A binder for this site on the antibiotic biosynthesis monooxygenase from Pseudomonas faced a mixed chemical problem. The surface spanned helices, strands and loops, with nonpolar and aromatic side chains lying among acids, arginines and glutamines. Covering the greasy parts meant taking water away from polar neighbours, which would then need other partners.

Target sequence: MTLSPTFTSLASLRARNGRSEELGERLLALVEPARRIEGCISHEVLRAPDDPDLWLLQGCWANQAALEHYCDGTCGQCLADVLQGTLVLEARYFTDHA

Starting design, an 87-residue minibinder: NNKKLPLPPLLIGLNMQRIEVIRERGYEKLVPEKVEEFKRLVEEAKTGKFTKKEAKEIKERLVKVLEEIFKNDPEAMKSVESLRILI

In silico complex, binder last:
Amino acid sequence: MTLSPTFTSLASLRARNGRSEELGERLLALVEPARRIEGCISHEVLRAPDDPDLWLLQGCWANQAALEHYCDGTCGQCLADVLQGTLVLEARYFTDHA
Amino acid sequence: NNKKLPLPPLLIGLNMQRIEVIRERGYEKLVPEKVEEFKRLVEEAKTGKFTKKEAKEIKERLVKVLEEIFKNDPEAMKSVESLRILI
């Protein structure tokens, strides 16, 4: 048996001053819809343990199509809306596919 | 052959956020021609439809212009690397 490759994603979002709790609430609301995407292995929000303003939105995906569904669909649009609002000072997005 | 599709909303959102970084760090005054070029590319990316090849090309153009804007700003340059990993 050969394990299929998996894909991961990480959105790293730094809250603007005083906005970290609200950012966390908005990000948490995105988790369950993302988990319903076919091929989502996991999707989680974490607050960085040594930086209360830094939030991590981590995903693990069975294949590239599942990750693309996330990015192209409603979940991706909702995250894009959060990025364009007043809560986020800095955002980075990484995937580890080859 | 090649169907044209919109670019992912997340890619657009990240680039829109970079316009705010450019403004906040004062680059509109320092390199106004490159900043206007980046804004035009983002608008083209936001409103257009692209084949897979065209999508790769406009993503690379966005990265290249950002690299020029941020070439002497290592902290801002970290955000350009994240754009490179979105396909």

All structures and binding changes were computed rather than measured, and reflect how a structure prediction model judged each variant's interface. Each variant was built on the running best, initially the starting design, and mutations always refer to the binder.

P9V replaced a proline in binder helix 1, whose contacts were unknown because the starting design could not be placed reliably on the target. With this mutation, predicted binding went down. The variant's placement was also uncertain, so contacts offered no explanation.

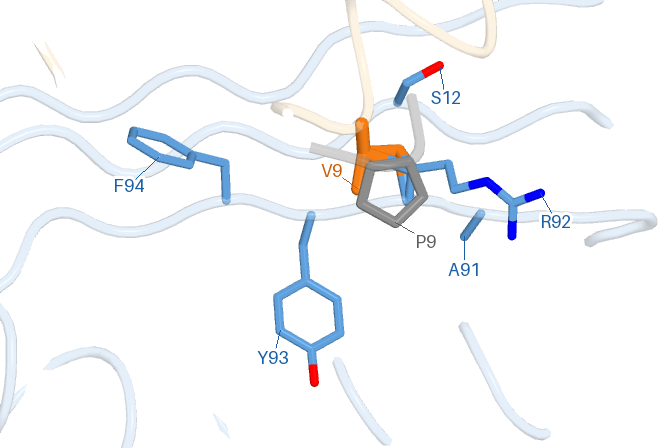
P9V with the old binder laid onto the new pose, showing the old side chain in gray, the new in orange, and target S12, A91, R92, Y93 and F94 in blue. Throughout, dashed lines are the polar contacts of just the one model drawn; only those that persist from model to model count as bonds in the text.

L10F exchanged the neighbouring leucine, also without known partners, for an aromatic residue. Scoring it suggested poorer binding. Phenylalanine is larger and less adaptable than leucine, but no dependable pose showed whether that mattered.

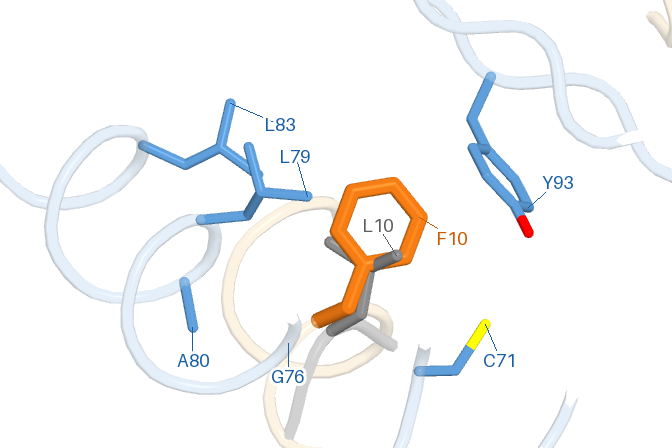
L10F with target C71, G76, L79, A80, L83 and Y93.

P8D put an acid in place of the loop proline just before helix 1, whose contacts were likewise undefined. Versus the running best, it was predicted to bind worse. The complex remained uncertain, leaving the effects of added charge and lost rigidity unresolved.

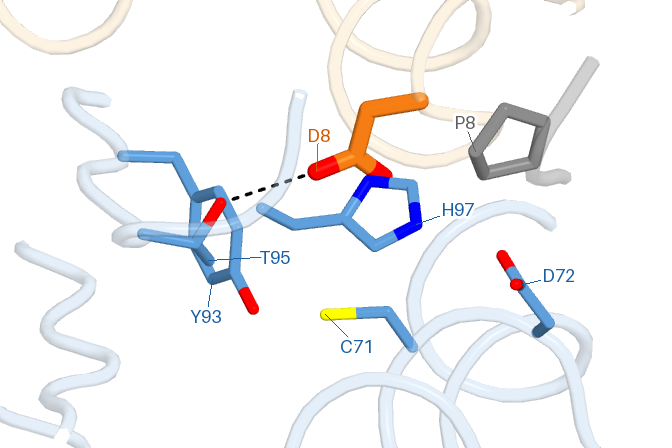
P8D with target C71, D72, Y93, T95 and H97.

L10W swapped the helix 1 leucine, still without assignable contacts, for the largest aromatic side chain. Modelled binding went down, again with no trustworthy pose to explain it.

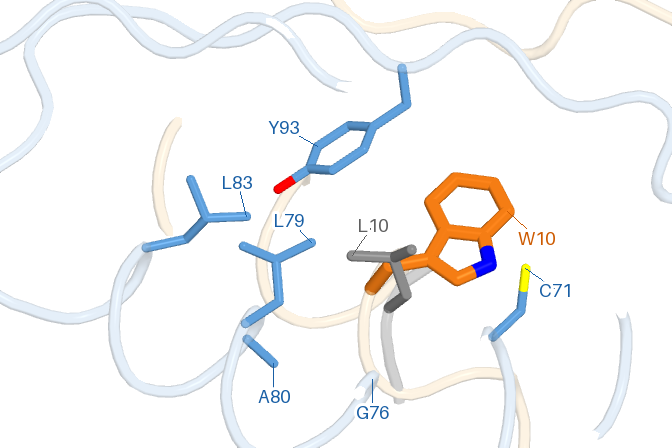
L10W with target C71, G76, L79, A80, L83 and Y93.

E24D shortened an acid farther along helix 1 by one methylene; the glutamate had no established partner. Scoring it suggested far better binding, and it became the running best. The binder now took a defined pose, with D24 in a salt bridge to target R16. Since the charge was unchanged, the gain probably came from how the shorter side chain positioned its carboxylate.

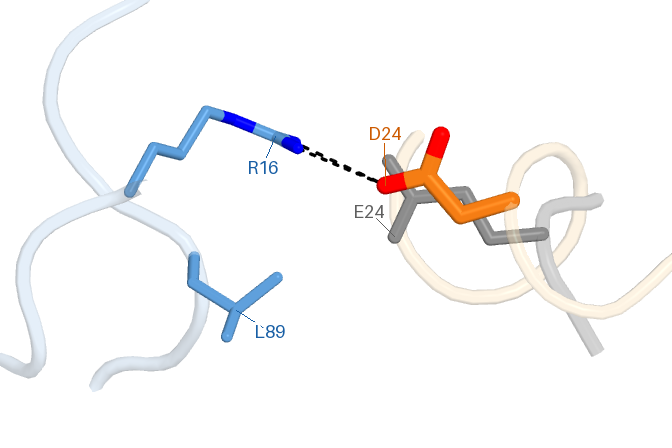
E24D with target R16 and L89.

P9A+K78R changed the proline that rested against target D72 and Q77, along with a helix 4 lysine that grazed target R92. Versus the running best, the pair was predicted to bind worse. A9 kept only Q77, and R78 remained marginal to R92. Binder G13 also lost its backbone hydrogen bond to target Q84, and binder S82 left R92. Removing the proline ring may have loosened the fit, though neither mutation was tested alone.

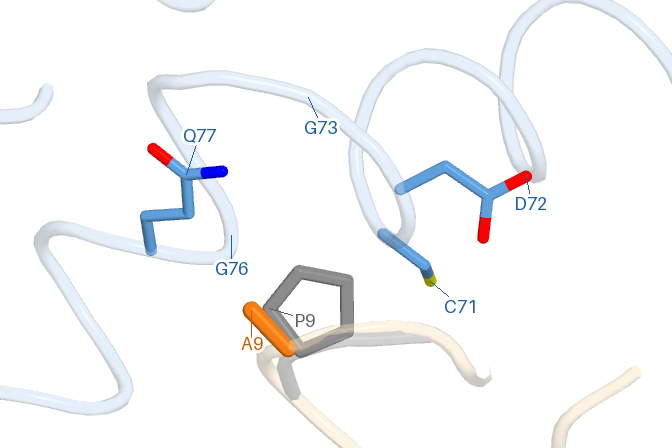
P9A with target C71, D72, G73, G76 and Q77.

E20N+I85K neutralized a helix 1 glutamate that brushed target R16, Q84 and G85, and put a charge in place of a helix 4 isoleucine lying against target F94 and T95. With these mutations, predicted binding rose sharply, and both were carried forward with E24D.

N20 hydrogen-bonded to the backbone of target Q84, while K85 had no lasting contact. Binder R18 gained a salt bridge with target E90, and binder S79 gained hydrogen bonds to E90 and the target A91 backbone. This polar network apparently outweighed the loss of binder G13's bond to Q84 and binder S82's packing on target R92, but the credit could not be divided between the mutations.

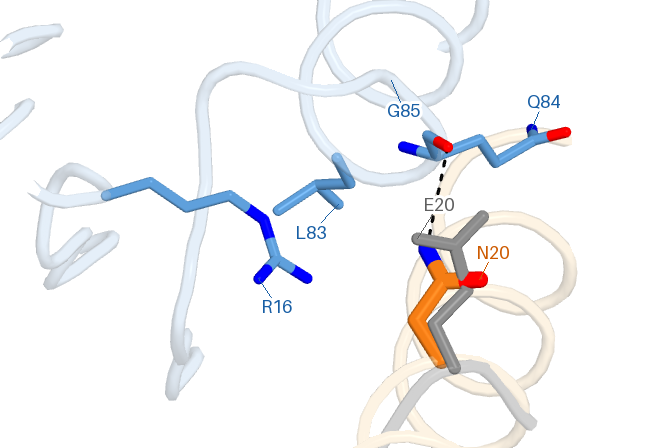
E20N with target R16, L83, Q84 and G85.

N20L replaced the amide bonded to the target Q84 backbone with a hydrocarbon of similar size. Scoring it suggested poorer binding. L20 only skimmed target R16, L83, Q84 and G85. Binder Q17 and R18 found new backbone partners, but the R18 salt bridge and the S79 hydrogen bonds disappeared. Leucine's side chain cannot hydrogen-bond, so the asparagine had probably helped hold the helix in register.

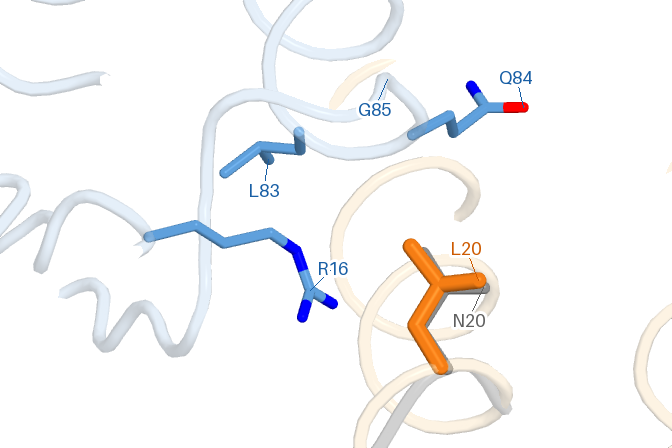
N20L with target R16, L83, Q84 and G85.

Q17R altered a helix 1 glutamine that lay against target L83 and E90 and hydrogen-bonded to the target L89 backbone. Versus the running best, it was predicted to bind far worse. R17 packed against target L83 and V88 and bonded to their backbones and that of G85, but it came close to target R16. Binder K78 likewise approached target R92, while the links from binder R18 and S79 to E90, and from N20 to Q84, broke. Repulsion and the disrupted network likely cost more than the new bonds returned.

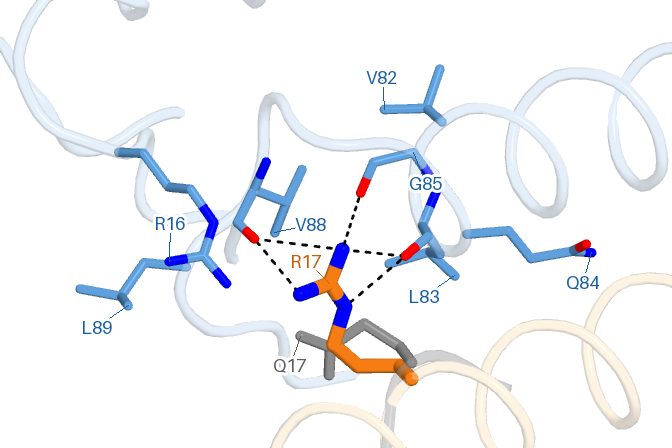
Q17R with target R16, V82, L83, Q84, G85, V88 and L89.

P9Y+Q17F put aromatic rings in place of the proline touching target D72 and Q77 and the glutamine touching target L83, L89 and E90. With this pair, computed binding fell steeply, and the binder could no longer be placed reliably. Extra bulk at position 9 or the missing amide at 17 could each have contributed.

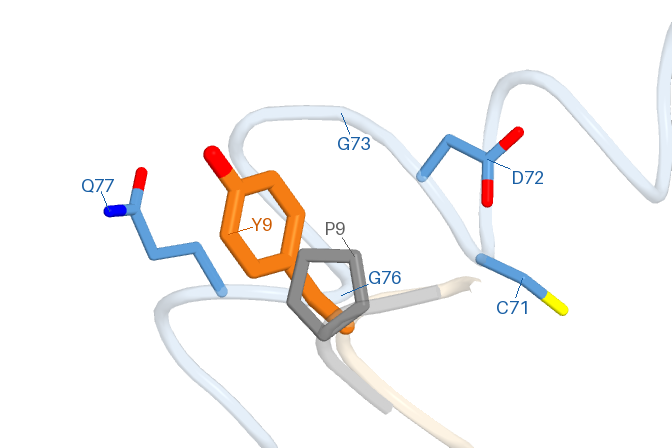
P9Y with target C71, D72, G73, G76 and Q77.

P9G+K78R removed the ring that met target D72 and Q77 and lengthened the basic side chain at the edge of target R92. Scoring the pair suggested much poorer binding. G9 made only glancing contact with target Q77 and A80. Like charges drew together, binder R78 with target R92 and binder E75 with target E90, and the bonds to E90 and the target Q84 backbone were lost. A floppier helix start and repulsion were both plausible causes.

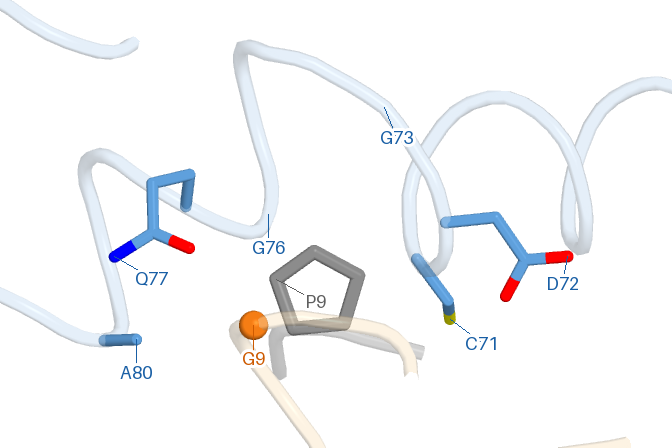
P9G with target C71, D72, G73, G76, Q77 and A80.

P9L placed a larger aliphatic residue where the proline met target D72 and Q77. Versus the running best, it was expected to bind far worse. No reliable pose remained to interpret, although the result implied that nonpolar character alone could not stand in for proline.

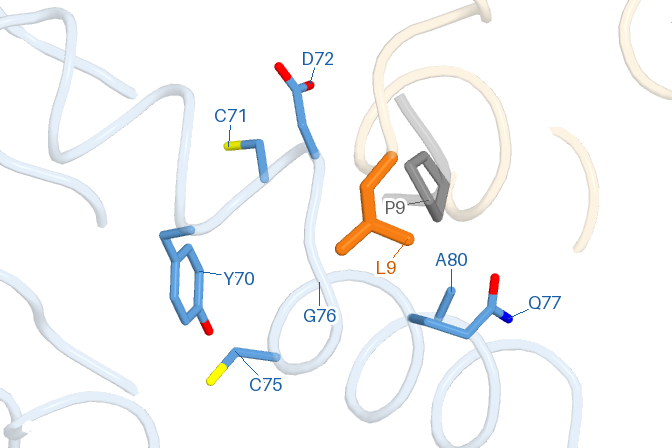
P9L laid onto the earlier design's pose, with target Y70, C71, D72, C75, G76, Q77 and A80.

N15Y changed a helix 1 asparagine that had no persistent contact with the target. With this mutation, predicted binding went up, and it joined the running best. Y15 had no regular target partner either, but binder L10 gained a backbone-to-backbone hydrogen bond with target C71 and packing against target G76. The effect was presumably indirect, perhaps through the way helix 1 sat within the binder.

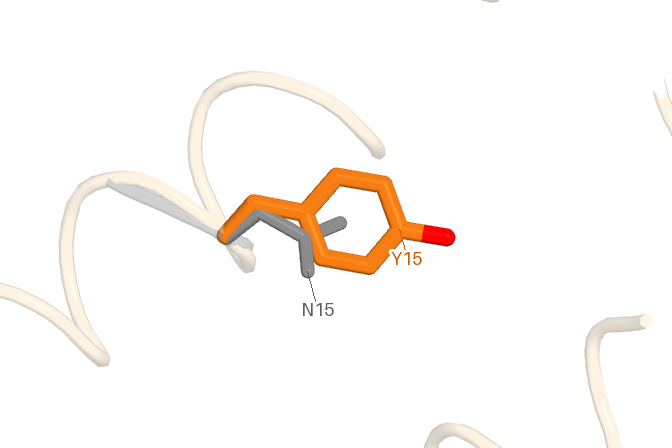
N15Y, with no target residue near enough to be drawn.

V21A trimmed a helix 1 valine in faint contact with target L89 and E90. Scoring it suggested essentially unchanged binding, and the running best kept valine. A21 still grazed E90, and binder R25 gained a salt bridge to that acid. Either the changes offset each other or neither mattered much.

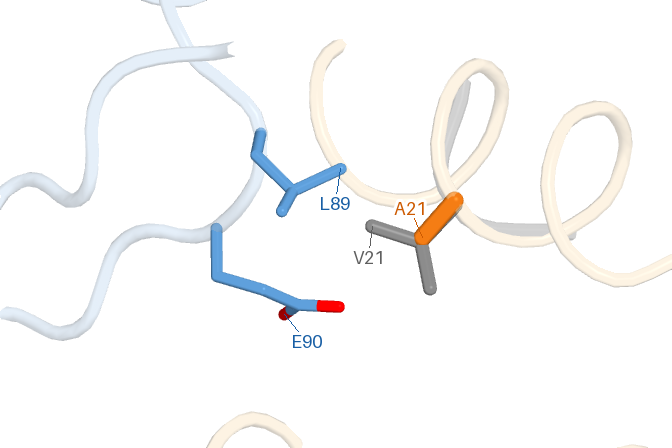
V21A with target L89 and E90.

R18Y replaced the helix 1 arginine that formed a salt bridge with target E90. Versus the running best, it was predicted to bind worse. Y18 scarcely reached target A91, and binder S79 lost its bonds to E90 and A91, although binder Q17 gained one to the target V88 backbone. The arginine probably both complemented the acid and helped keep S79 engaged.

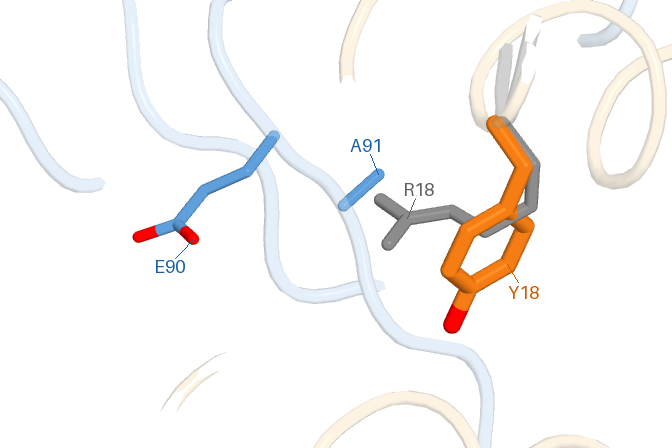
R18Y with target E90 and A91.

V21L enlarged the valine at the fringe of target L89 and E90. With leucine there, modelled binding went down. L21 only brushed L89, and binder R18 traded its salt bridge for a bond to the target A91 backbone. Binder L10 lost its bond with target C71, and binder Q17 its packing on target V88. Since alanine had been tolerated, the extra bulk may have nudged the helix out of position.

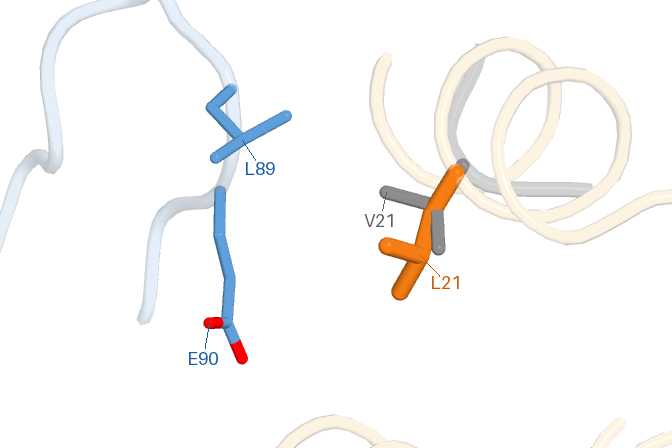
V21L with target L89 and E90.

P9Y, this time alone, replaced the proline seated against target D72 and Q77. Scoring it suggested far poorer binding. Y9 retained only Q77; binder L10 left target G76, Q17 left target V88, and S79 lost its bond to the target A91 backbone. With smaller and larger replacements alike faring badly, proline's compact ring and constrained backbone seemed the likeliest requirement.

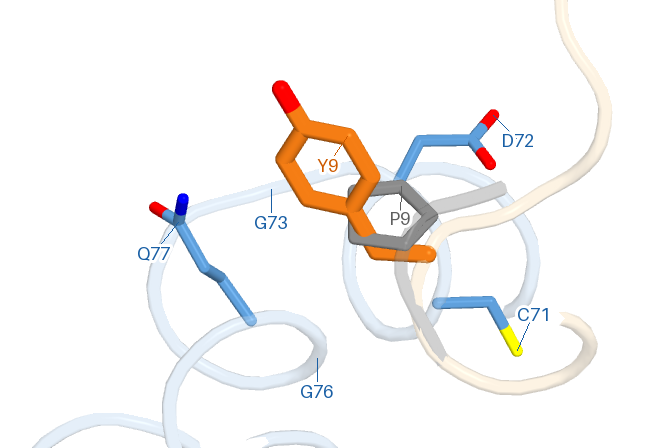
P9Y with target C71, D72, G73, G76 and Q77.

G13S added a small polar side chain where helix 1 lightly touched target A80, L83 and Q84. Versus the running best, it was predicted to bind far worse. S13 packed against those residues and made a backbone hydrogen bond to Q84, and binder Q17 gained bonds to the target backbone. However, binder P8 came off target C71, P9 came off target D72, and L10 lost its backbone bond with C71. The serine probably acted as a wedge, gaining local contact while lifting the start of the helix.

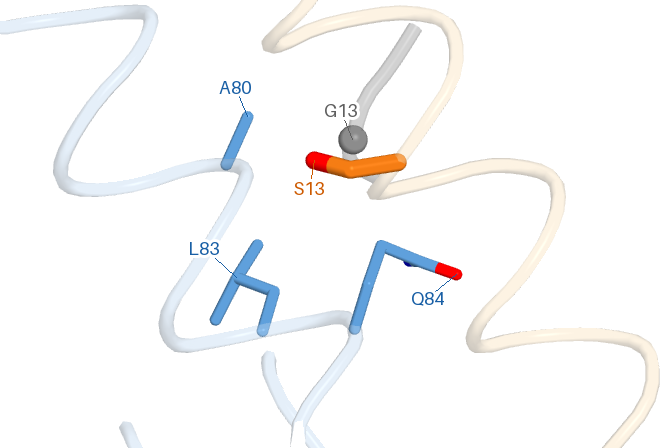
G13S with target A80, L83 and Q84.

The best design overall carried N15Y+E20N+E24D+I85K. It had a confidently modelled interface and was predicted to bind far better than the start.

Final sequence: NNKKLPLPPLLIGLYMQRINVIRDRGYEKLVPEKVEEFKRLVEEAKTGKFTKKEAKEIKERLVKVLEEIFKNDPEAMKSVESLRKLI

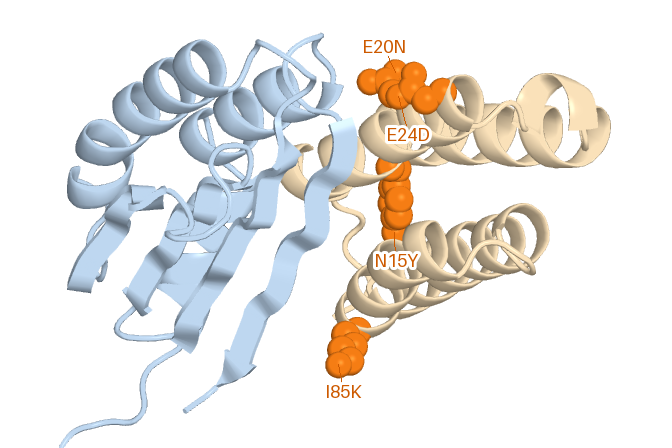
The whole final complex, with the target in pale blue, the binder in pale orange and side chains that differ from the start as orange spheres.

The predictions favored a binder that laid helix 1 closely along the target. At its start, binder P8 met target C71, P9 met D72 and Q77, and L10 bonded to the C71 backbone while packing among target C71, G76, L79 and Y93. Glycine at binder position 13 appeared to permit that close approach. Binder L14 covered target L83 and Y93, and M16 lay against target Q84. From helix 4, S82 and L86 rested on target F94 and Y93, respectively.

The favored polar groups were a neutral glutamine at binder position 17 for the target L89 backbone, an asparagine at 20 for the Q84 backbone, a short acid at 24 for target R16, and an arginine at 18 that shared target E90 with binder S79. Tyrosine at 15 helped from outside the interface, and position 21 accepted valine or alanine. The predictions disfavored replacing binder P9, adding bulk at 13 or 21, bringing a positive charge near target R16, and swapping the polar groups at 18 or 20 for more hydrophobic ones. On weaker evidence, from variants without a reliable pose, they also disfavored an acid at 8 and aromatic rings at 10.